Our target is a bacterial NAD-dependent protein deacetylase.

Here is its sequence: MYQEFVDLLRQSSYCVVLTGAGVSTPSGIPDFRSPTGLYSKYPQEIFDIDYFYSSPASFYSFCKEVLLPMIDAQPNLVHEFLAWLEERGYVKVVITQNIDGLHQKAGSKDVVELHGNISRFKCDKCGKLYDHNWVRRELEKKAVPHCLCGGLIRPDIVFFKESLPWEAVNMAEMHSLSCDLMVVMGSSLVVYPAASFPILAKKNGAKLVIINNSETGLDFLCDLKIEKDLVEFCSQVWKMFQS

And here is the minibinder we start from: RKRRRFYRFFRENRERLSADERFVLILALLFAMMEIKEEAKERGGDEMTEEELEEFNELFNALMEVFGQIIKKGQSFSLSQMILIYEFMIEAFQ

In silico complex, binder last:
Amino acid sequence: MYQEFVDLLRQSSYCVVLTGAGVSTPSGIPDFRSPTGLYSKYPQEIFDIDYFYSSPASFYSFCKEVLLPMIDAQPNLVHEFLAWLEERGYVKVVITQNIDGLHQKAGSKDVVELHGNISRFKCDKCGKLYDHNWVRRELEKKAVPHCLCGGLIRPDIVFFKESLPWEAVNMAEMHSLSCDLMVVMGSSLVVYPAASFPILAKKNGAKLVIINNSETGLDFLCDLKIEKDLVEFCSQVWKMFQS
Amino acid sequence: RKRRRFYRFFRENRERLSADERFVLILALLFAMMEIKEEAKERGGDEMTEEELEEFNELFNALMEVFGQIIKKGQSFSLSQMILIYEFMIEAFQ
Repeated sequence: MYQEFVDLLRQSSYCVVLTGAGVSTPSGIPDFRSPTGLYSKYPQEIFDIDYFYSSPASFYSFCKEVLLPMIDAQPNLVHEFLAWLEERGYVKVVITQNIDGLHQKAGSKDVVELHGNISRFKCDKCGKLYDHNWVRRELEKKAVPHCLCGGLIRPDIVFFKESLPWEAVNMAEMHSLSCDLMVVMGSSLVVYPAASFPILAKKNGAKLVIINNSETGLDFLCDLKIEKDLVEFCSQVWKMFQS
Repeated sequence: RKRRRFYRFFRENRERLSADERFVLILALLFAMMEIKEEAKERGGDEMTEEELEEFNELFNALMEVFGQIIKKGQSFSLSQMILIYEFMIEAFQ
């Protein structure tokens, strides 16, 4: 399976990688869909858009304790490997469901952010952008940050029950329909539209590789299924490229 | 062998699939049916072998089971989802 994956990468001229929460858990980023102890302190609807508007102070308490520290997380070997592959021309683009910015921190240049990025914030009324440092400073003074215009500040991420950004979805679809190889890493493929991208790739003649710890509903479509720890797998594959 | 992995997964998970998962499975099933037809076409005709026809019909039955779950749960589709289903259906059946 390692050599088969290396061969697919070397034969590809347009490889797209689709990533989910599983690539970032080794960096200490919790998988918010996983039943962990995280929700013993915070309600499960903490990421619902309606909850944000009804209880912004509660959201920002969660944000201070959980989301803002994610910005300080460091990339792991999986992020570094993907950036290395991009630099050598093996990976064209990373499409990510993650909001942690760790692909970019590892050096990836071409990243499509389906769910936005926690380092960016915006005003709900006037659209003015604020960085996370401004928000951190405001949260030292107030429970909820507000724009100079009086509008509520929100993170520039996609909450549950919110539409994904049109531009990011269109870019991801274009790459999916253009690639000759799609590699899915650390995604359970349970959320539309991200879960449709591997199908679009296969429909357009691409090879499909799925790398994760469990079965998915799309496993029967892939050319290679790998059920291994991502750090371990990427470490072994990286050694093969260097030999 | 594609259908055996799908049937096992579907039967083990059918009651806990989300609306998004059911929609994605429709597309995946339609694509698999289209793939069988393309393989037959590559042999120089549109006729499926007896084995291919059996597999095509079993994928179709799985597709009908997913639509049954959609009806049972009262699921609806967005316009963009309906357009994708329509496009895949045309290719799978024509």

All the structures and effects that follow come from computation, not from experiment.

## Phe9Tyr

We begin in the binder's first helix with Phe9Tyr, which ranks higher than the starting design and becomes our reference. The phenylalanine lies against the target's Glu215, Thr216 and Gly217. In this model tyrosine keeps Thr216 and Gly217, while binder Asp20 picks up target Val191. The swap preserves the ring and adds a hydroxyl, which may suit this fairly polar loop, though no new hydrogen bond appears to explain the gain.

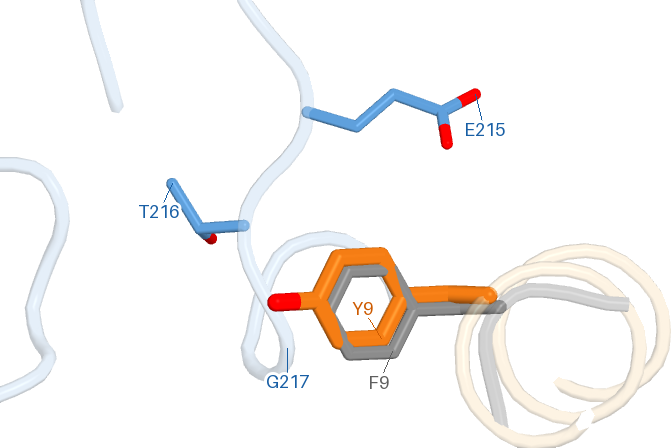
Phe9Tyr beside target Glu215, Thr216 and Gly217, with the old side chain in gray, the new one in orange and the target's residues in blue. Here and below, any dashes link polar atoms that lie close in one sampled model; only those that persist from model to model count as bonds in the text.

## Val24His

In the second helix, Val24His is a predicted loss, so we keep valine. Valine rests against the target's nonpolar Ala195 and Leu218. Histidine keeps Ala195, reaches target Tyr192 and hydrogen-bonds to the backbone of target Ser196, but it gives up Leu218. A salt bridge from binder Arg5 to target Glu215 also goes. Apparently the new hydrogen bond cannot pay for putting a larger, polar ring in a hydrophobic spot.

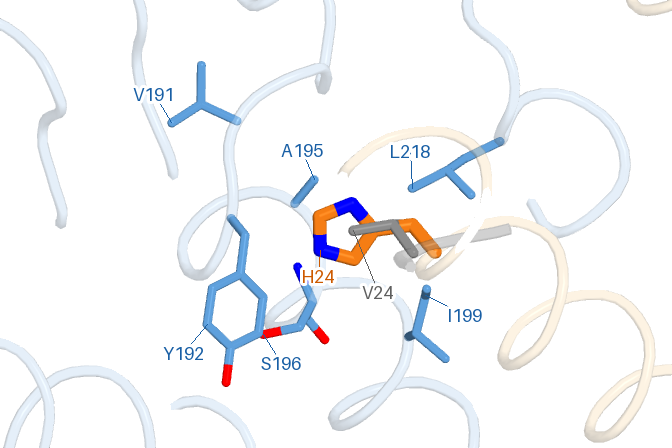
Val24His among target Tyr192, Ala195, Ser196 and Leu218.

## Glu38Arg

Farther along that helix, Glu38Arg is predicted to be neutral, and the reference stays. Neither side chain makes lasting contact with the target, which is probably why even a charge reversal matters so little.

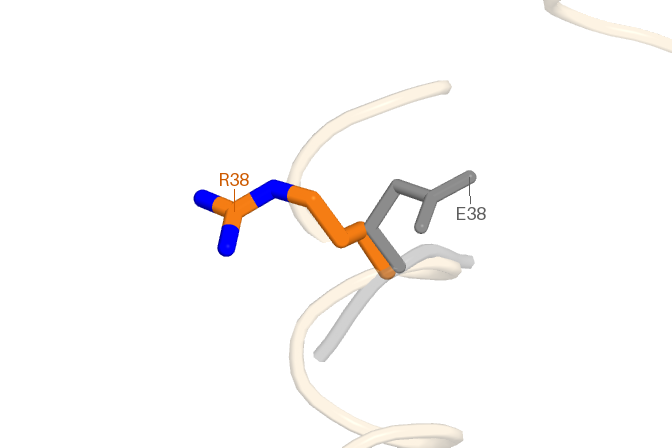
Glu38Arg, with no target residue near enough to show.

## Phe6Leu

Back in the first helix, Phe6Leu is predicted to boost binding, and we carry it forward. Both residues lean on the target's Phe220, so this hydrophobic contact does not require a ring on the binder's side. Leucine may simply fit more comfortably, but the contacts don't explain the gain, which comes even as binder Arg5 loses salt bridges to target Glu215 and Glu227.

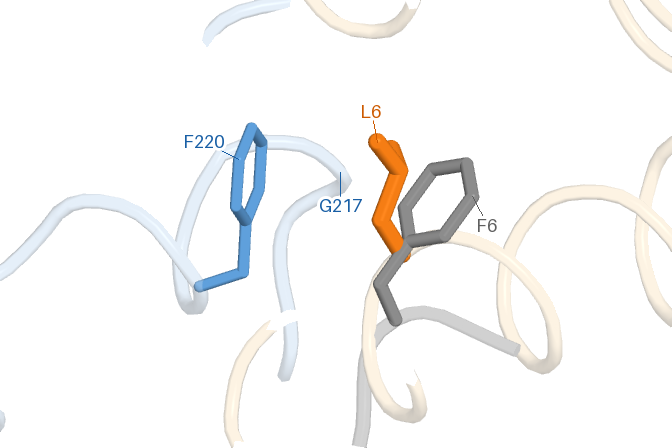
Phe6Leu next to target Gly217 and Phe220.

## Tyr9His

With Tyr9His, the ranking hardly moves, and tyrosine stays. In the model of the current reference, tyrosine spans target Glu215, Thr216 and Gly217, whereas the smaller histidine reaches only Gly217. Binder Ala32 also loses touch with target Phe220. On the other hand, binder Glu12 is no longer close to the similarly charged Glu215, so less repulsion may offset the lost packing.

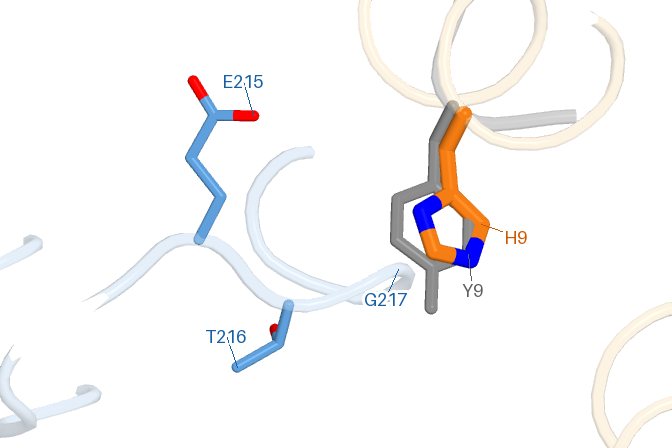
Tyr9His along the target's Glu215, Thr216 and Gly217.

## Ser80Ala

Over in the fourth helix, Ser80Ala gives a predicted gain and joins Phe9Tyr and Phe6Leu in the reference. Serine and alanine both just graze the target's Tyr192, so the contacts offer no explanation. Alanine generally favors a helix more than serine does, and it may steady this part of the binder.

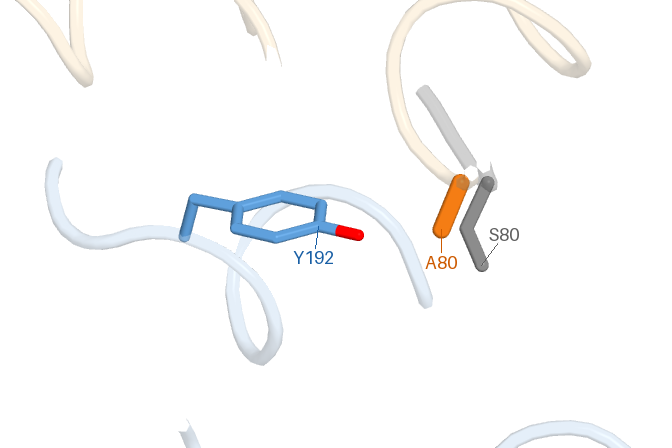
Ser80Ala near target Tyr192.

## Gln94Gly

At the binder's very last residue, Gln94Gly ranks about level with the reference and is not kept. This loop position has no settled contact with the target before or after, so removing its side chain seems to cost nothing.

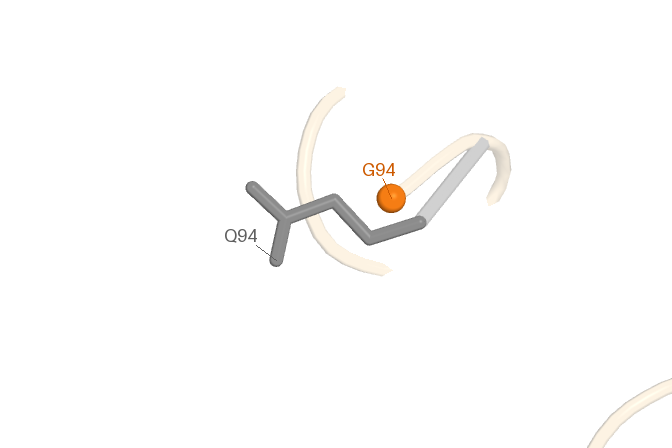
Gln94Gly, with no target residue within drawing range.

## Ala32Leu

Returning to the second helix, Ala32Leu ranks far lower, and alanine remains. Either residue touches target Phe220, but look at what happens elsewhere. Binder Lys2 loses its hydrogen bond to the backbone of target Cys222, and binder Tyr9 comes away from target Glu215 and Thr216. The likely reading is that leucine is too bulky here and nudges the first helix out of position.

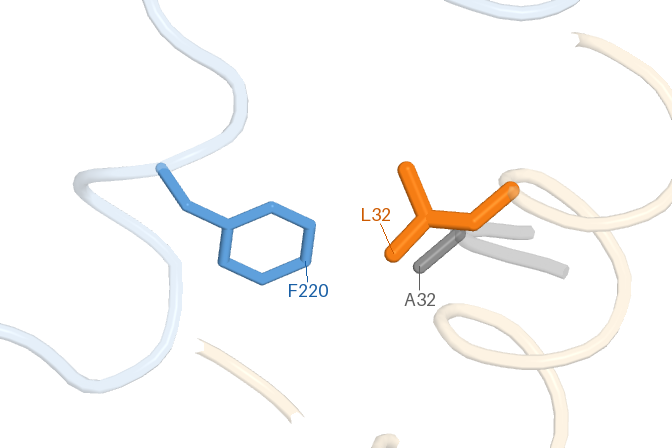
Ala32Leu facing target Phe220.

## Asp20Phe

Early in the same helix, Asp20Phe is predicted to be strongly deleterious, and we set it aside. Aspartate nestles against target Val191 and Tyr192 and hydrogen-bonds to the backbone of Tyr192. The variant cannot be placed reliably on the target, so we have no new contacts to read. A phenylalanine side chain cannot make that hydrogen bond, and its bulk may also crowd the loop.

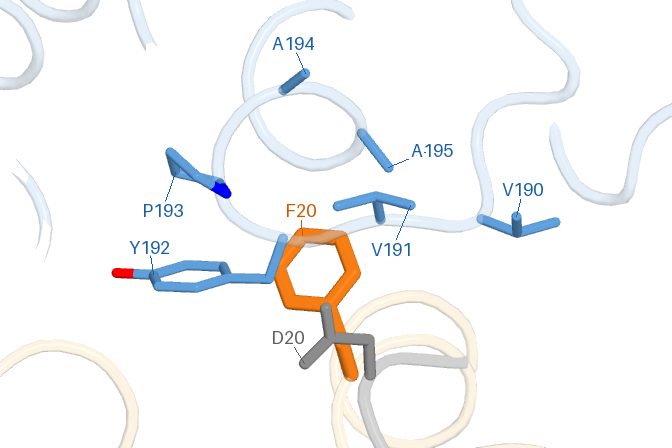
Asp20Phe superimposed on the reference's pose, beside the target stretch from Val190 to Ala195.

## Tyr9Leu

The variant with Tyr9Leu, in the first helix, is predicted to bind much worse, so tyrosine stays again. Where the ring covers target Glu215, Thr216 and Gly217, leucine only brushes Gly217. Binder Glu12 again ends up away from Glu215, but any relief is evidently too small. Taken with phenylalanine and histidine, this suggests that the loop prefers a flat ring to a branched hydrophobic side chain.

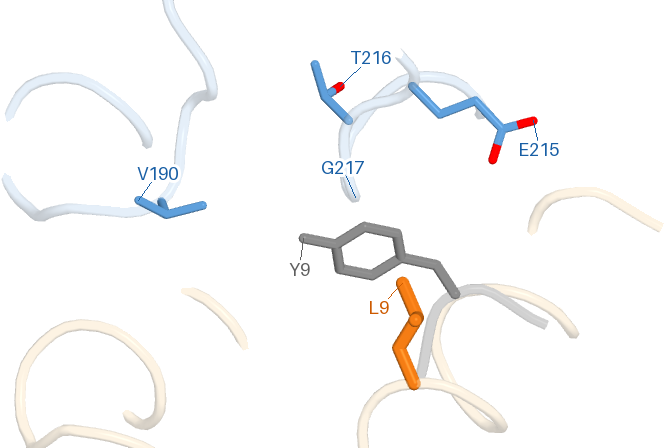
Tyr9Leu with target Val190, Glu215, Thr216 and Gly217.

## Val24Phe

In the second helix, Val24Phe brings a large predicted loss and is dropped. Valine fits against target Ala195 and Leu218, while phenylalanine yields no trustworthy arrangement of the complex. Since a polar ring and a nonpolar ring both lose ground here, size is the likeliest shared problem.

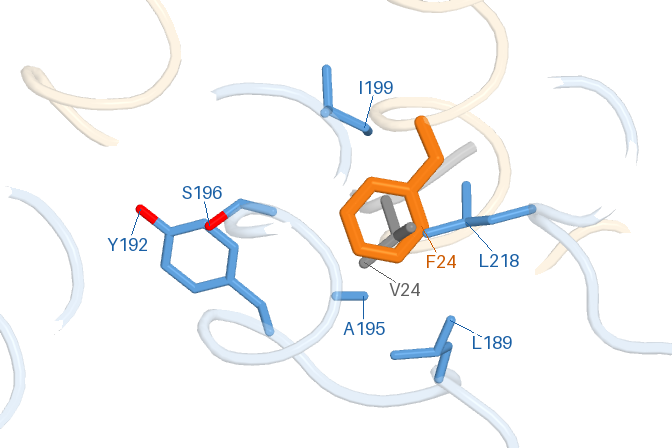
Val24Phe amid target Tyr192, Ala195, Ile199 and Leu218.

## Phe31Trp

Two turns along, Phe31Trp is predicted to diminish binding sharply, so we keep phenylalanine. Its ring lies against target Lys202, Lys203 and Leu221. Tryptophan retains these and adds target Phe220, but binder Met34 loses Lys203 and binder Phe88 loses target Leu200. The larger ring seems to win its extra contact by disturbing the packing around it.

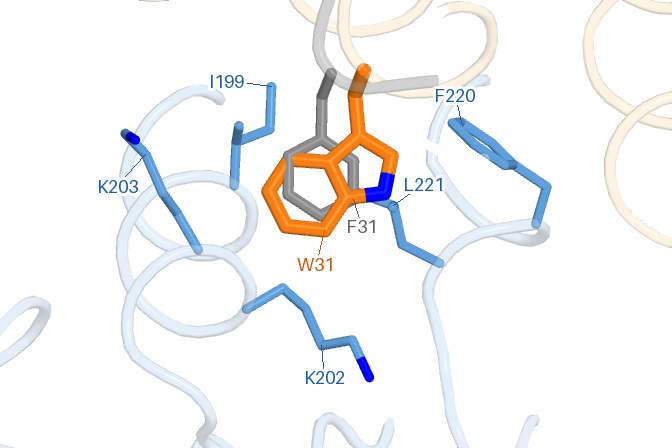
Phe31Trp among target Lys202, Lys203, Phe220 and Leu221.

## Ala28Ser

Still in the second helix, Ala28Ser ranks lower, leaving the reference unchanged. Both side chains meet target Phe220. With serine, binder Arg5 gains contact with target Asp219, but binder Ala32 slips off Phe220. A hydroxyl is probably a poor match for this hydrophobic spot, and serine may also weaken the helix.

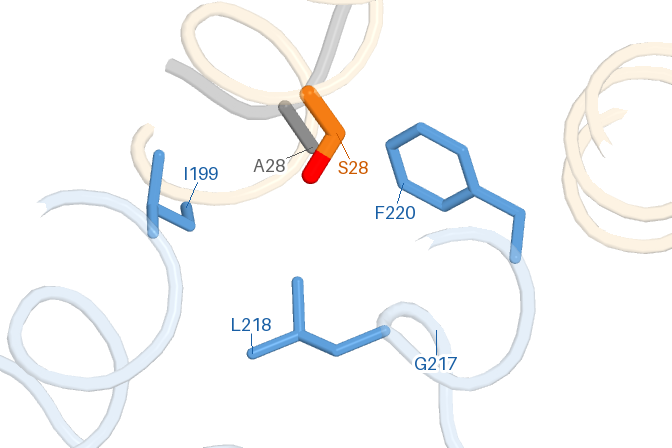
Ala28Ser near target Ile199, Gly217, Leu218 and Phe220.

## Glu21Asp

Glu21Asp, also in the second helix, is a large predicted loss, and glutamate stays. Glutamate lies against target Val190, which the shorter aspartate scarcely reaches. Binder Tyr9 also loses target Glu215, and binder Phe88 loses target Leu200. The charge is unchanged, so the cause is presumably reach, perhaps along with aspartate's weaker preference for helices.

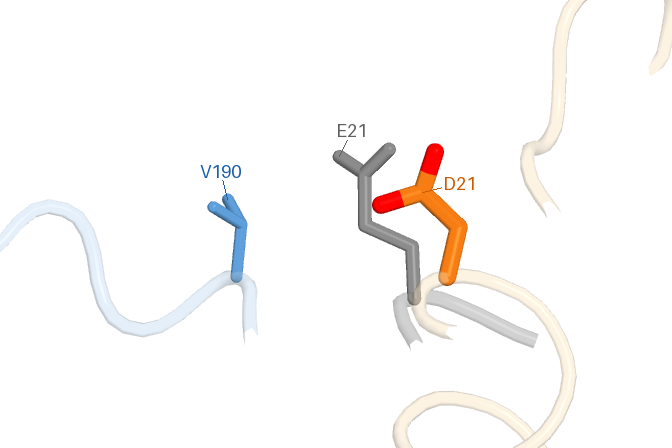
Glu21Asp beside target Val190.

## Glu91Arg

In the fourth helix, Glu91Arg ranks far below the reference and is discarded. Glutamate forms a salt bridge with target Lys203, and arginine puts a positive charge beside that lysine instead. Contacts from binder Met34 to Lys203 and from binder Phe88 to target Leu200 vanish too, consistent with repulsion loosening this patch. Recall that the same swap is neutral at position 38, away from the interface.

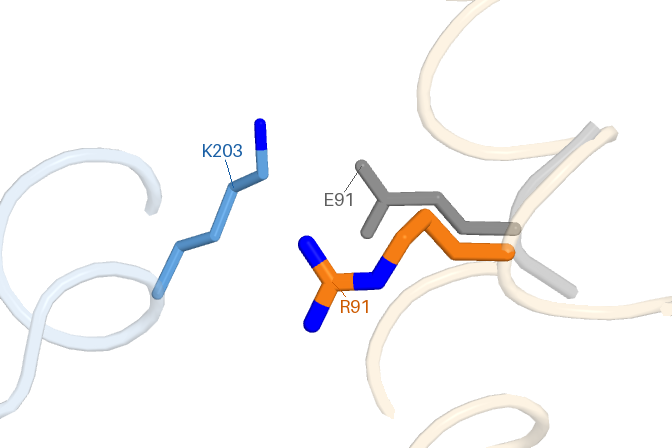
Glu91Arg opposite target Lys203.

## Lys2Arg

At the start of the first helix, Lys2Arg makes no clear difference to predicted binding, and lysine remains. Lysine rests on target Phe220 and hydrogen-bonds to the backbone of target Cys222. Arginine bonds to the backbone of Phe220 instead, while binder Arg5 picks up target Asp219. It looks like an even trade.

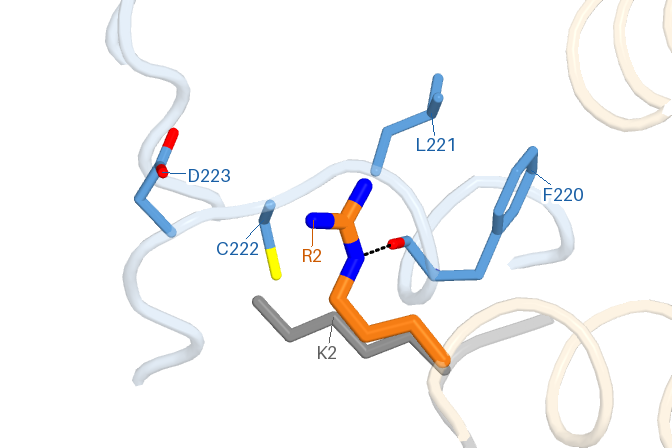
Lys2Arg alongside target Phe220, Leu221, Cys222 and Asp223.

## What the target wants

The best design carries Phe6Leu, Phe9Tyr and Ser80Ala. It ranks far higher than the starting design, and its interface is predicted with confidence.

Its sequence is: RKRRRLYRYFRENRERLSADERFVLILALLFAMMEIKEEAKERGGDEMTEEELEEFNELFNALMEVFGQIIKKGQSFSLAQMILIYEFMIEAFQ

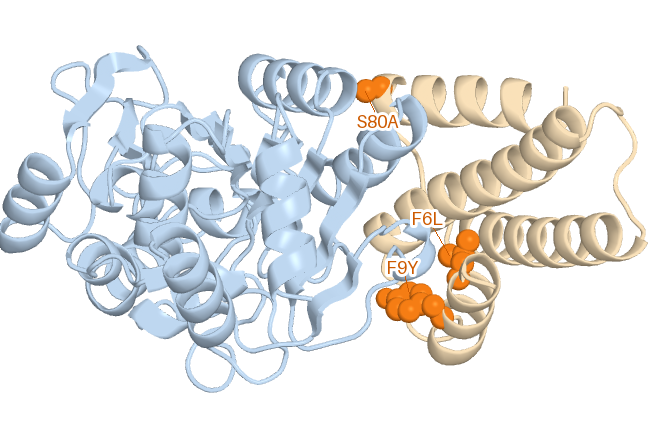
The whole final complex, with the target in pale blue, the binder in pale orange and the side chains that differ from the start as orange spheres.

So what do the predictions favor? The binder's second helix carries much of the interface. At one end, they favor Asp20 bonding to the backbone of target Tyr192, and Glu21 with enough length to reach target Val190. Farther along, they favor a compact hydrophobic Val24 against target Ala195 and Leu218, small nonpolar alanines at 28 and 32 against target Phe220, and Phe31 against target Lys202, Lys203 and Leu221.

The first helix does best with leucine at 6, beside target Phe220, and a flat ring at 9, tyrosine or histidine, over target Gly217. Either lysine or arginine at 2 can bond to the target's backbone. The fourth helix does best with alanine at 80 and a negative charge at 91, facing target Lys203. Its Phe88 covers target Ile199 and Leu200, although no swap tests that position.

The predictions argue against extra bulk at binder positions 20, 24, 31 and 32, a hydroxyl at 28, a shorter side chain at 21, leucine at 9 and a positive charge at 91. Above all, they favor side chains sized to the space this target leaves them.